The target is a MutT-like protein from Hyphomicrobiales.

Target sequence: MGAIRAISLPKTSAGVLLFRRSGKNVEVLLGHPGGPFWKKKDHGAWTIPKGLIAFGEAPLGAAKREFEEETGYRPGGDFIALGHAKQPGGKTVHVWATEDDWNPEELKSNTFKMEWPPRSGKYQNFPELDRASWFQTEEARERILKGQSVFLD

Starting minibinder: QSEEEKELEAAEKVLAGQIRAIMARFEEKLAAVADTDDQEAKRAVYDEFWEEFYNLFMEWEKKKGGRKHQSYIVDQIYDALKEARALYEAVQ

Predicted complex (target, then binder):
């Protein structure tokens, strides 16, 4: 009984949702996971850049660090707390929003190396995020991971 | 809560347990070689992890209703892969 509950204890992550205004429209920035698992997936596969909060790390600081690791850009300015939500698998994510106009063509994601195809002996590098883009909010709701859609309001 | 929502929650828990088992084996094996300079042993542990995770991913891709599960598969697997990479980098 107790071991199952201890194993299922949620971990906490943090992320930053960039938004911008273009006239009367609001757009948000989302990233697409890199690597062969997700190459052909689009709707419901885009994420707010996020990652685990390190031991002793302030949650907003973790959100900014993870955004920079995944995009090459460290957001500044004033942050608006959007709160937290429980994600699939039991993890909790905290999200902050800030107004920014970063150009996603400047995306410079950290990379990872993996054997691909499996058992081929061939190793390839893949970015953590292979694309980033601005979406108007209605389109973002179709693209974003379902568990994160709450943050678009 | 609909029957589809209950089935989705159950599937999320099954996947989470499978991921946790793979991560536990990976962490144990990586810890066994962490204090060495044997980079081939470390890479072999990491490659075994990737193979296990690939097989898990393919198992879930074949399930009935795979598109209904896509969102939590991406979330859980992506987070686990990030964690595994951080552990591997920490022992280099």
């Amino acid at each position: 009984m107790g071991a199952i509950r201890a194993i299922s204890l949620p971990k906490t992550s943090a992320g930053v949702l960039l938004f911008r205004r273009s006239g009367k429209n609001v757009e948000v920035l989302l990233g697409h996971p890199g690597g062969p698992f997700w190459k052909k997936k689009d709707h419901g596969a885009w994420t707010i850049p996020k990652g685990l909060i390190a031991f002793g790390e302030a949650p907003l600081g973790a959100a900014k660090r993870e955004f920079e690791e995944e995009t090459g850009y460290r957001p500044g300015g004033d942050f608006i707390a959007l709160g937290h939500a429980k994600q699939p698998g039991g993890k909790t994510v905290h999200v902050w929003a800030t107004e920014d106009d970063w150009n996603p063509e400047e995306l410079k994601s950290n990379t990872f190396k993996m054997e691909w195809p499996p058992r081929s002996g061939k190793y390839q590098n893949f970015p953590e995020l292979d694309r980033a883009s601005w979406f108007q909010t209605e389109e973002a709701r179709e693209r974003i991971l379902k568990g994160q859609s709450v943050f678009l309001d | 809560q609909s029957e589809e929502e209950k089935e989705l929650e159950a599937a999320e828990k099954v996947l989470a347990g499978q991921i946790r088992a793979i991560m536990a084996r990976f962490e144990e094996k990586l810890a066994a070689v962490a204090d060495t300079d044997d980079q081939e042993a470390k890479r072999a542990v990491y490659d075994e992890f990737w193979e296990e995770f690939y097989n898990l991913f393919m198992e879930w891709e074949k399930k009935k209703g795979g598109r209904k599960h896509q969102s939590y598969i991406v979330d859980q697997i992506y987070d686990a892969l990030k964690e595994a990479r951080a552990l591997y980098e920490a022992v280099q």

Every structure and outcome here comes from computer prediction, not from measurement.

Problem: Binder Glu83, on helix 3, forms a salt bridge with target Lys11 and rests against Leu52. What does Glu83Arg do?

Solution: It ranks lower, so the start remains the current lead. The variant cannot be placed reliably on the target, perhaps because the reversed charge repels Lys11.

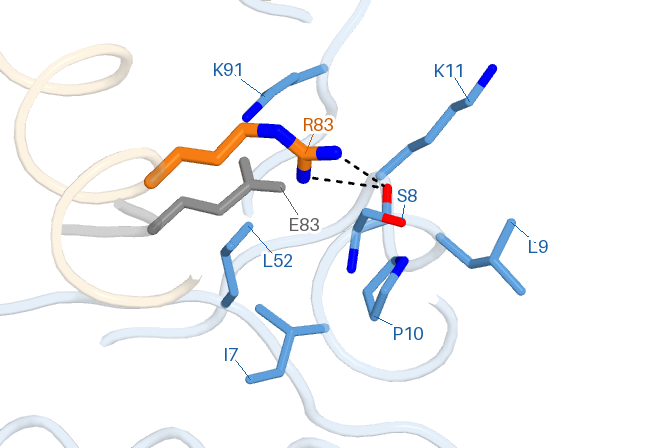
Glu83Arg, with the old side chain gray, the new one orange, and target residues including Lys11, Leu52 and Lys91 blue. Only one of the repeated predictions is pictured each time, with dashes for its possible hydrogen bonds; the description keeps to bonds found in a majority of the models.

Problem: Binder Arg20, on helix 1, makes no lasting contact with the target. How does Arg20Gly fare?

Solution: The mutation is computed to be favorable and is carried forward. Gly20 has no steady partner either, so the contacts do not explain the gain.

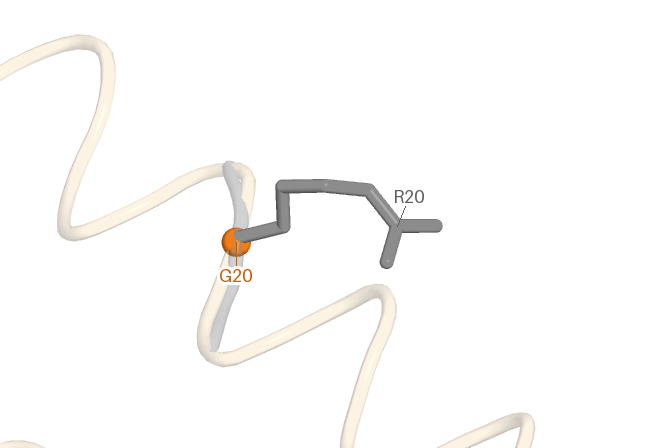
Arg20Gly, with the old binder laid onto the new pose and no target residue close enough to draw.

Problem: On helix 3, binder Ile77 lies against target Phe37 and Trp38. What happens with Ile77Tyr?

Solution: The calculation strongly disfavors it. Tyr77 keeps only Trp38, and neighboring binder Tyr78 loses contact with target Trp38 and Glu128. A rigid, bulky ring probably fits poorly here.

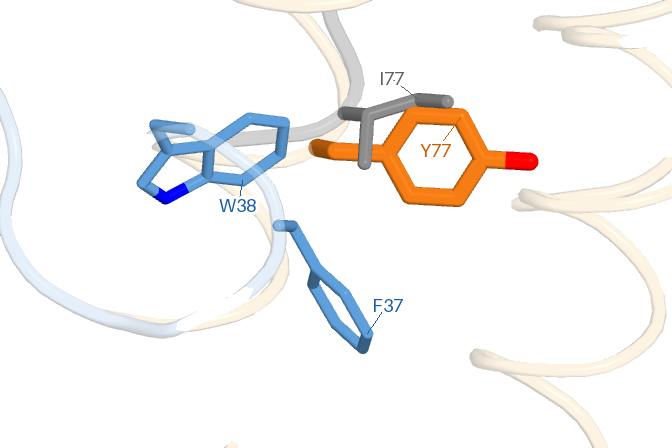
Ile77Tyr beside target Phe37 and Trp38.

Problem: This round combines Ala34Ile, Arg67Tyr and Ala80Phe. The binder's loop residue Ala34 grazes target Ile4; on helix 3, Arg67 touches target His43 and Ala80 has no steady partner. Where does the trio rank?

Solution: Far below the current lead. Ile34 has no lasting contact, Tyr67 meets target Lys41 and His43, and Phe80 brushes target Lys91. The binder shifts, and its Gln70 loses Lys41 and His43. That movement may be the cost, but no single mutation can be blamed.

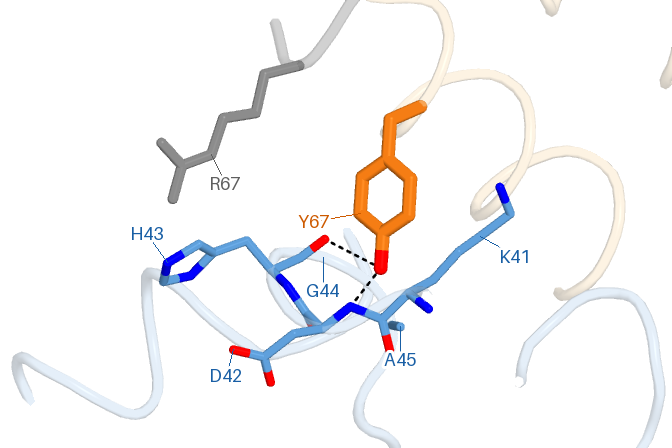
Arg67Tyr near target Lys41 and His43, with the old binder laid onto the new pose.

Problem: On binder helix 2, Tyr54 contacts target Phe37, Trp116 and Pro118, while Glu61 pairs with target Lys41. Val91, on helix 3, touches target Ile4. What follows from Tyr54Ala, Glu61Tyr and Val91Ile?

Solution: Together they are computed to be very unfavorable, and no dependable binding arrangement emerges. Removing an aromatic contact and a salt bridge at once plausibly undermines helix 2's hold.

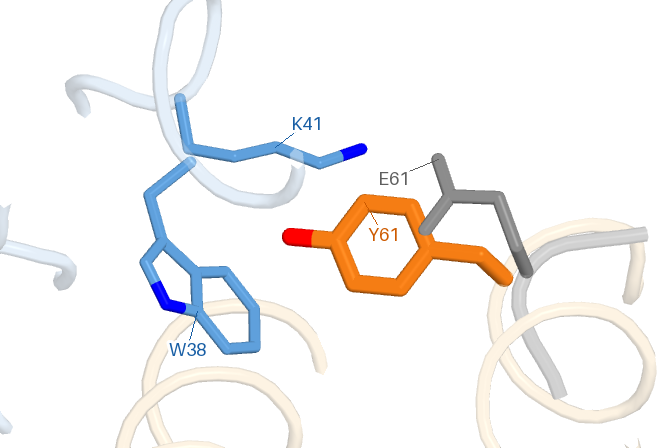
Glu61Tyr near target Trp38 and Lys41, with the variant laid onto the earlier pose.

Problem: Binder Ala34 only skims target Ile4 from its loop. What about Ala34Phe?

Solution: It ranks much lower. Phe34 settles against Ile4, while binder Arg67 loses target His43. These small changes do not account for so large a drop.

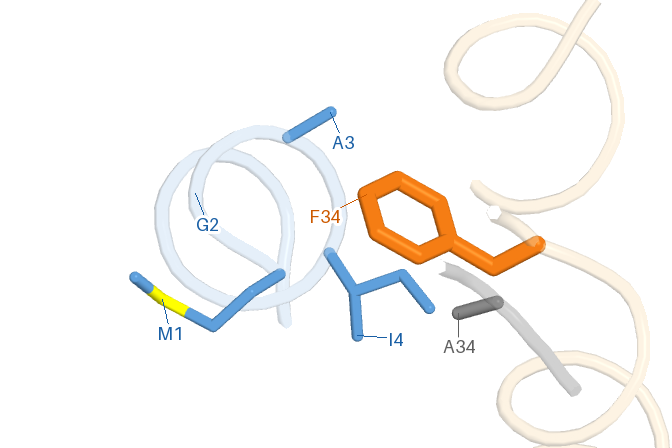
Ala34Phe beside target Met1 through Ile4.

Problem: The binder's loop residue Asp35 brushes target Met1 and Gly2. On helix 3, Lys82 bonds to the target's Lys50 backbone and Glu70 side chain, and Arg85 leans on target Phe112. How do Asp35Ser, Lys82Tyr and Arg85Thr compare?

Solution: The set is heavily disfavored, and its position on the target is uncertain. Losing the charge of Lys82 is a plausible cause, though this round does not isolate it.

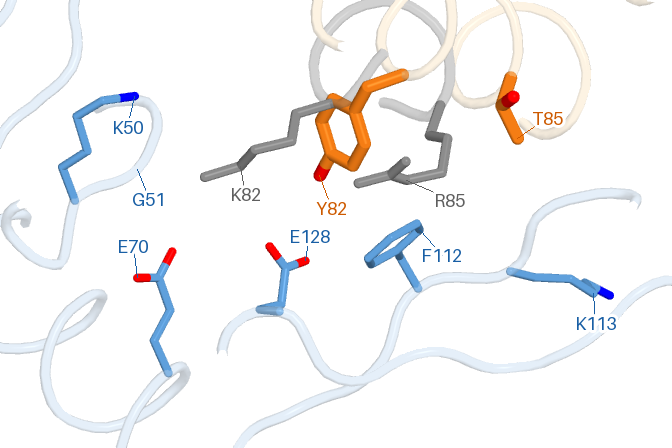
Lys82Tyr and Arg85Thr with target Lys50, Glu70, Phe112 and Glu128.

Problem: Binder Val74, on helix 3, sits against target Trp38, Ala45 and Leu145. What does Val74Tyr bring?

Solution: The variant ranks higher and becomes the current lead. Tyr74 keeps Trp38 and Ala45, gives up Leu145, and reaches target Lys41 and Gly44. That reach may help, as may new contacts from binder Arg43 and Asp47 to target Tyr123.

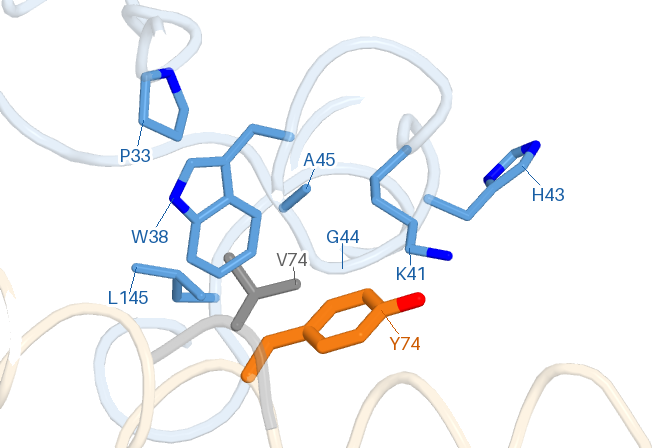
Val74Tyr among target Trp38, Lys41, Gly44, Ala45 and Leu145.

Problem: Binder Glu61 pairs with target Lys41; on helix 3, Gln76 touches target Pro88 and Gly89, and Arg85 touches target Phe112. What comes of Glu61Ala, Gln76Glu and Arg85Lys?

Solution: They rank far lower, with no trustworthy placement from which to read contacts. Alanine cannot form the Lys41 salt bridge, which may matter, but the two milder substitutions could also contribute.

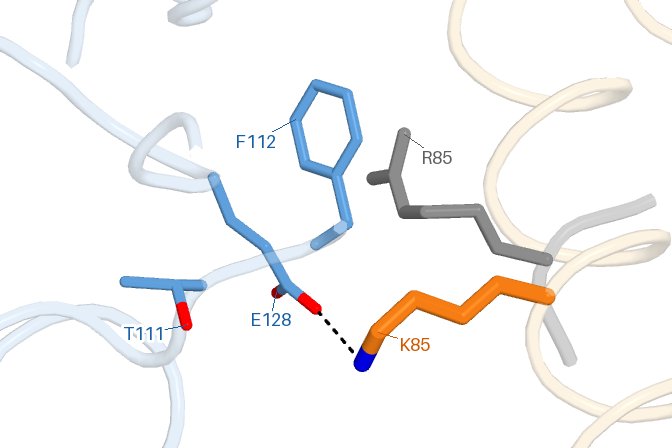
Arg85Lys near target Thr111, Phe112 and Glu128.

Problem: In the current lead, binder Glu83 forms a salt bridge with target Lys91. How does Glu83Lys do?

Solution: It is computed to be unfavorable. Lys83 loses the bridge and merely grazes target Leu9. Both positive replacements rank lower, suggesting that the nearby target lysines prefer an acidic partner.

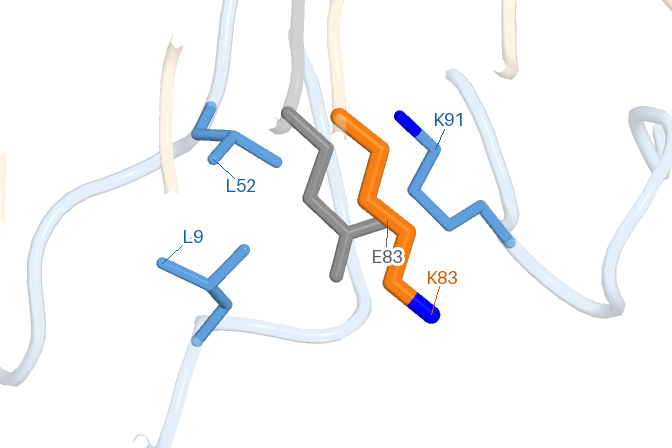
Glu83Lys with target Leu9, Leu52 and Lys91.

Problem: Along binder helix 3, Lys82 engages target Lys50, Glu70 and Glu128, Glu83 pairs with target Lys91, and Leu87 touches target Ile7. What is the effect of Lys82Gly, Glu83Gly and Leu87Val?

Solution: The calculation disfavors them by a wide margin. Gly82 holds nothing steadily, Gly83 skims target Leu9 and Lys91, and Val87 rests on Leu9. Lost salt bridges probably contribute, and adjacent glycines may also loosen the helix.

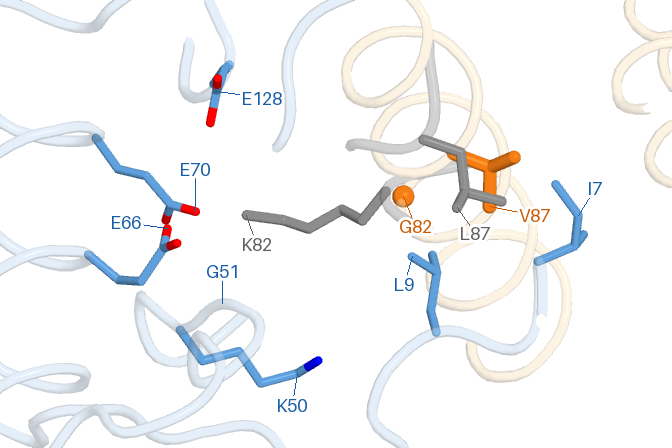
Lys82Gly and Leu87Val with target Ile7, Leu9, Lys50, Glu70 and Glu128.

Problem: Binder Tyr74 contacts target Trp38, Lys41, Gly44 and Ala45. Where does Tyr74Asp land?

Solution: It ranks about level, and Tyr74 stays. Asp74 still touches Trp38 and forms a salt bridge with Lys41, perhaps offsetting the lost ring. Both residues reach Lys41, unlike valine, so that contact may count for more than size.

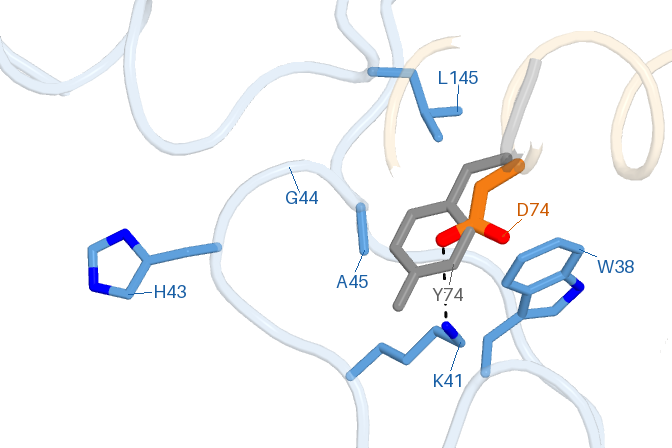
Tyr74Asp near target Trp38, Lys41, Gly44 and Ala45.

Problem: Binder Phe53 on helix 2 and Leu81 on helix 3 both touch target Phe37, while Glu89, also on helix 3, lies near the like-charged target Glu128. What do Phe53Leu, Leu81Gln and Glu89Arg do?

Solution: The calculation favors the combination, and all three enter the current lead. Leu53 and Gln81 retain Phe37, and Gln81 adds a hydrogen bond to target Trp38. Arg89 pairs with Glu128 and bonds to the backbone of target Thr111. Turning repulsion into attraction is a likely benefit, although the credit cannot be divided.

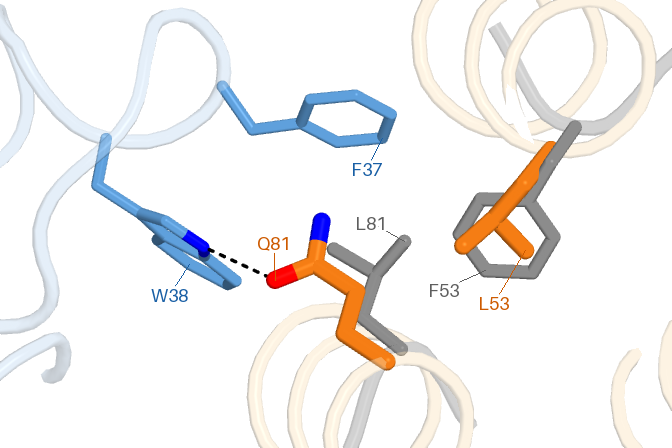
Leu81Gln and Phe53Leu beside target Phe37 and Trp38.

Problem: Binder Ile77 still lies against target Phe37 and Trp38. How does Ile77Met fare?

Solution: It is computed to be roughly neutral, so Ile77 remains. Met77 keeps only Trp38, just as tyrosine does. Tyrosine's penalty therefore seems to come from its shape or polarity more than from losing Phe37.

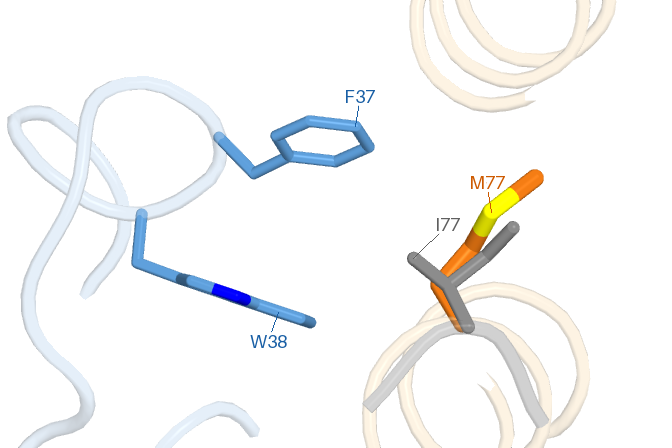
Ile77Met beside target Phe37 and Trp38.

Problem: Binder Glu27, on helix 1, rests against target Ile7. What does Glu27Arg change?

Solution: The ranking hardly moves, and Glu27 is kept. Arg27 only brushes Ile7, suggesting that neither this contact nor its charge matters much.

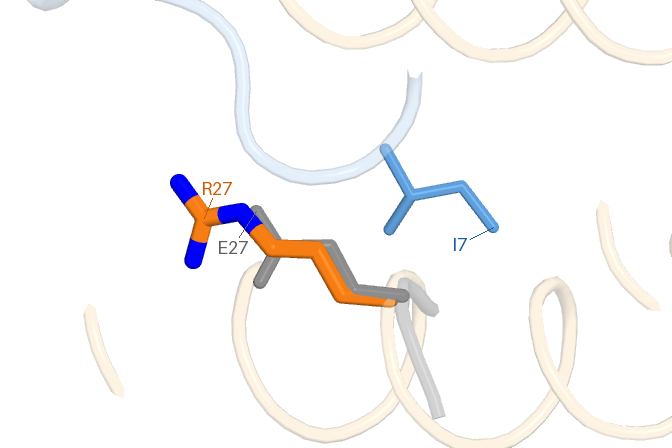
Glu27Arg next to target Ile7.

The best design carries Arg20Gly, Phe53Leu, Val74Tyr, Leu81Gln and Glu89Arg. It ranks far above the start, and its interface is predicted with confidence.

Final sequence: QSEEEKELEAAEKVLAGQIGAIMARFEEKLAAVADTDDQEAKRAVYDEFWEELYNLFMEWEKKKGGRKHQSYIYDQIYDAQKEARALYRAVQ

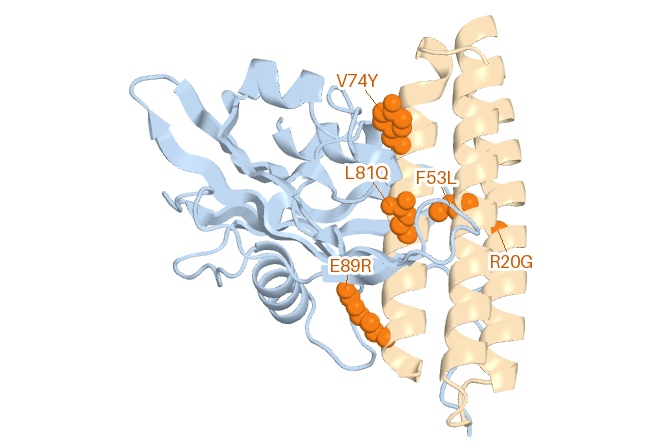
The final complex, with the target pale blue, the binder pale orange, and side chains that differ from the start as orange spheres.

The predictions favor a binder that covers target Phe37 and Trp38 from helices 2 and 3, here with aromatic Trp50, Tyr54, Phe57 and Tyr78, alongside Leu53 and hydrogen-bonding Gln81. Binder position 77 suits isoleucine or methionine, and position 74 suits tyrosine or aspartate reaching target Lys41.

Around that patch, they favor complementary charges, most clearly an acid at binder position 83 facing target Lys11 and Lys91. Combined mutations also point, less directly, to Glu61 facing target Lys41, Lys82 among target Glu66, Glu70 and Glu128, and Arg89 facing target Glu128. Away from the interface, glycine is preferred to arginine at binder position 20. The changes to avoid in the binder are a positive charge at 83, tyrosine at 77, phenylalanine at 34, and combinations that strip away Tyr54, Glu61 or Lys82.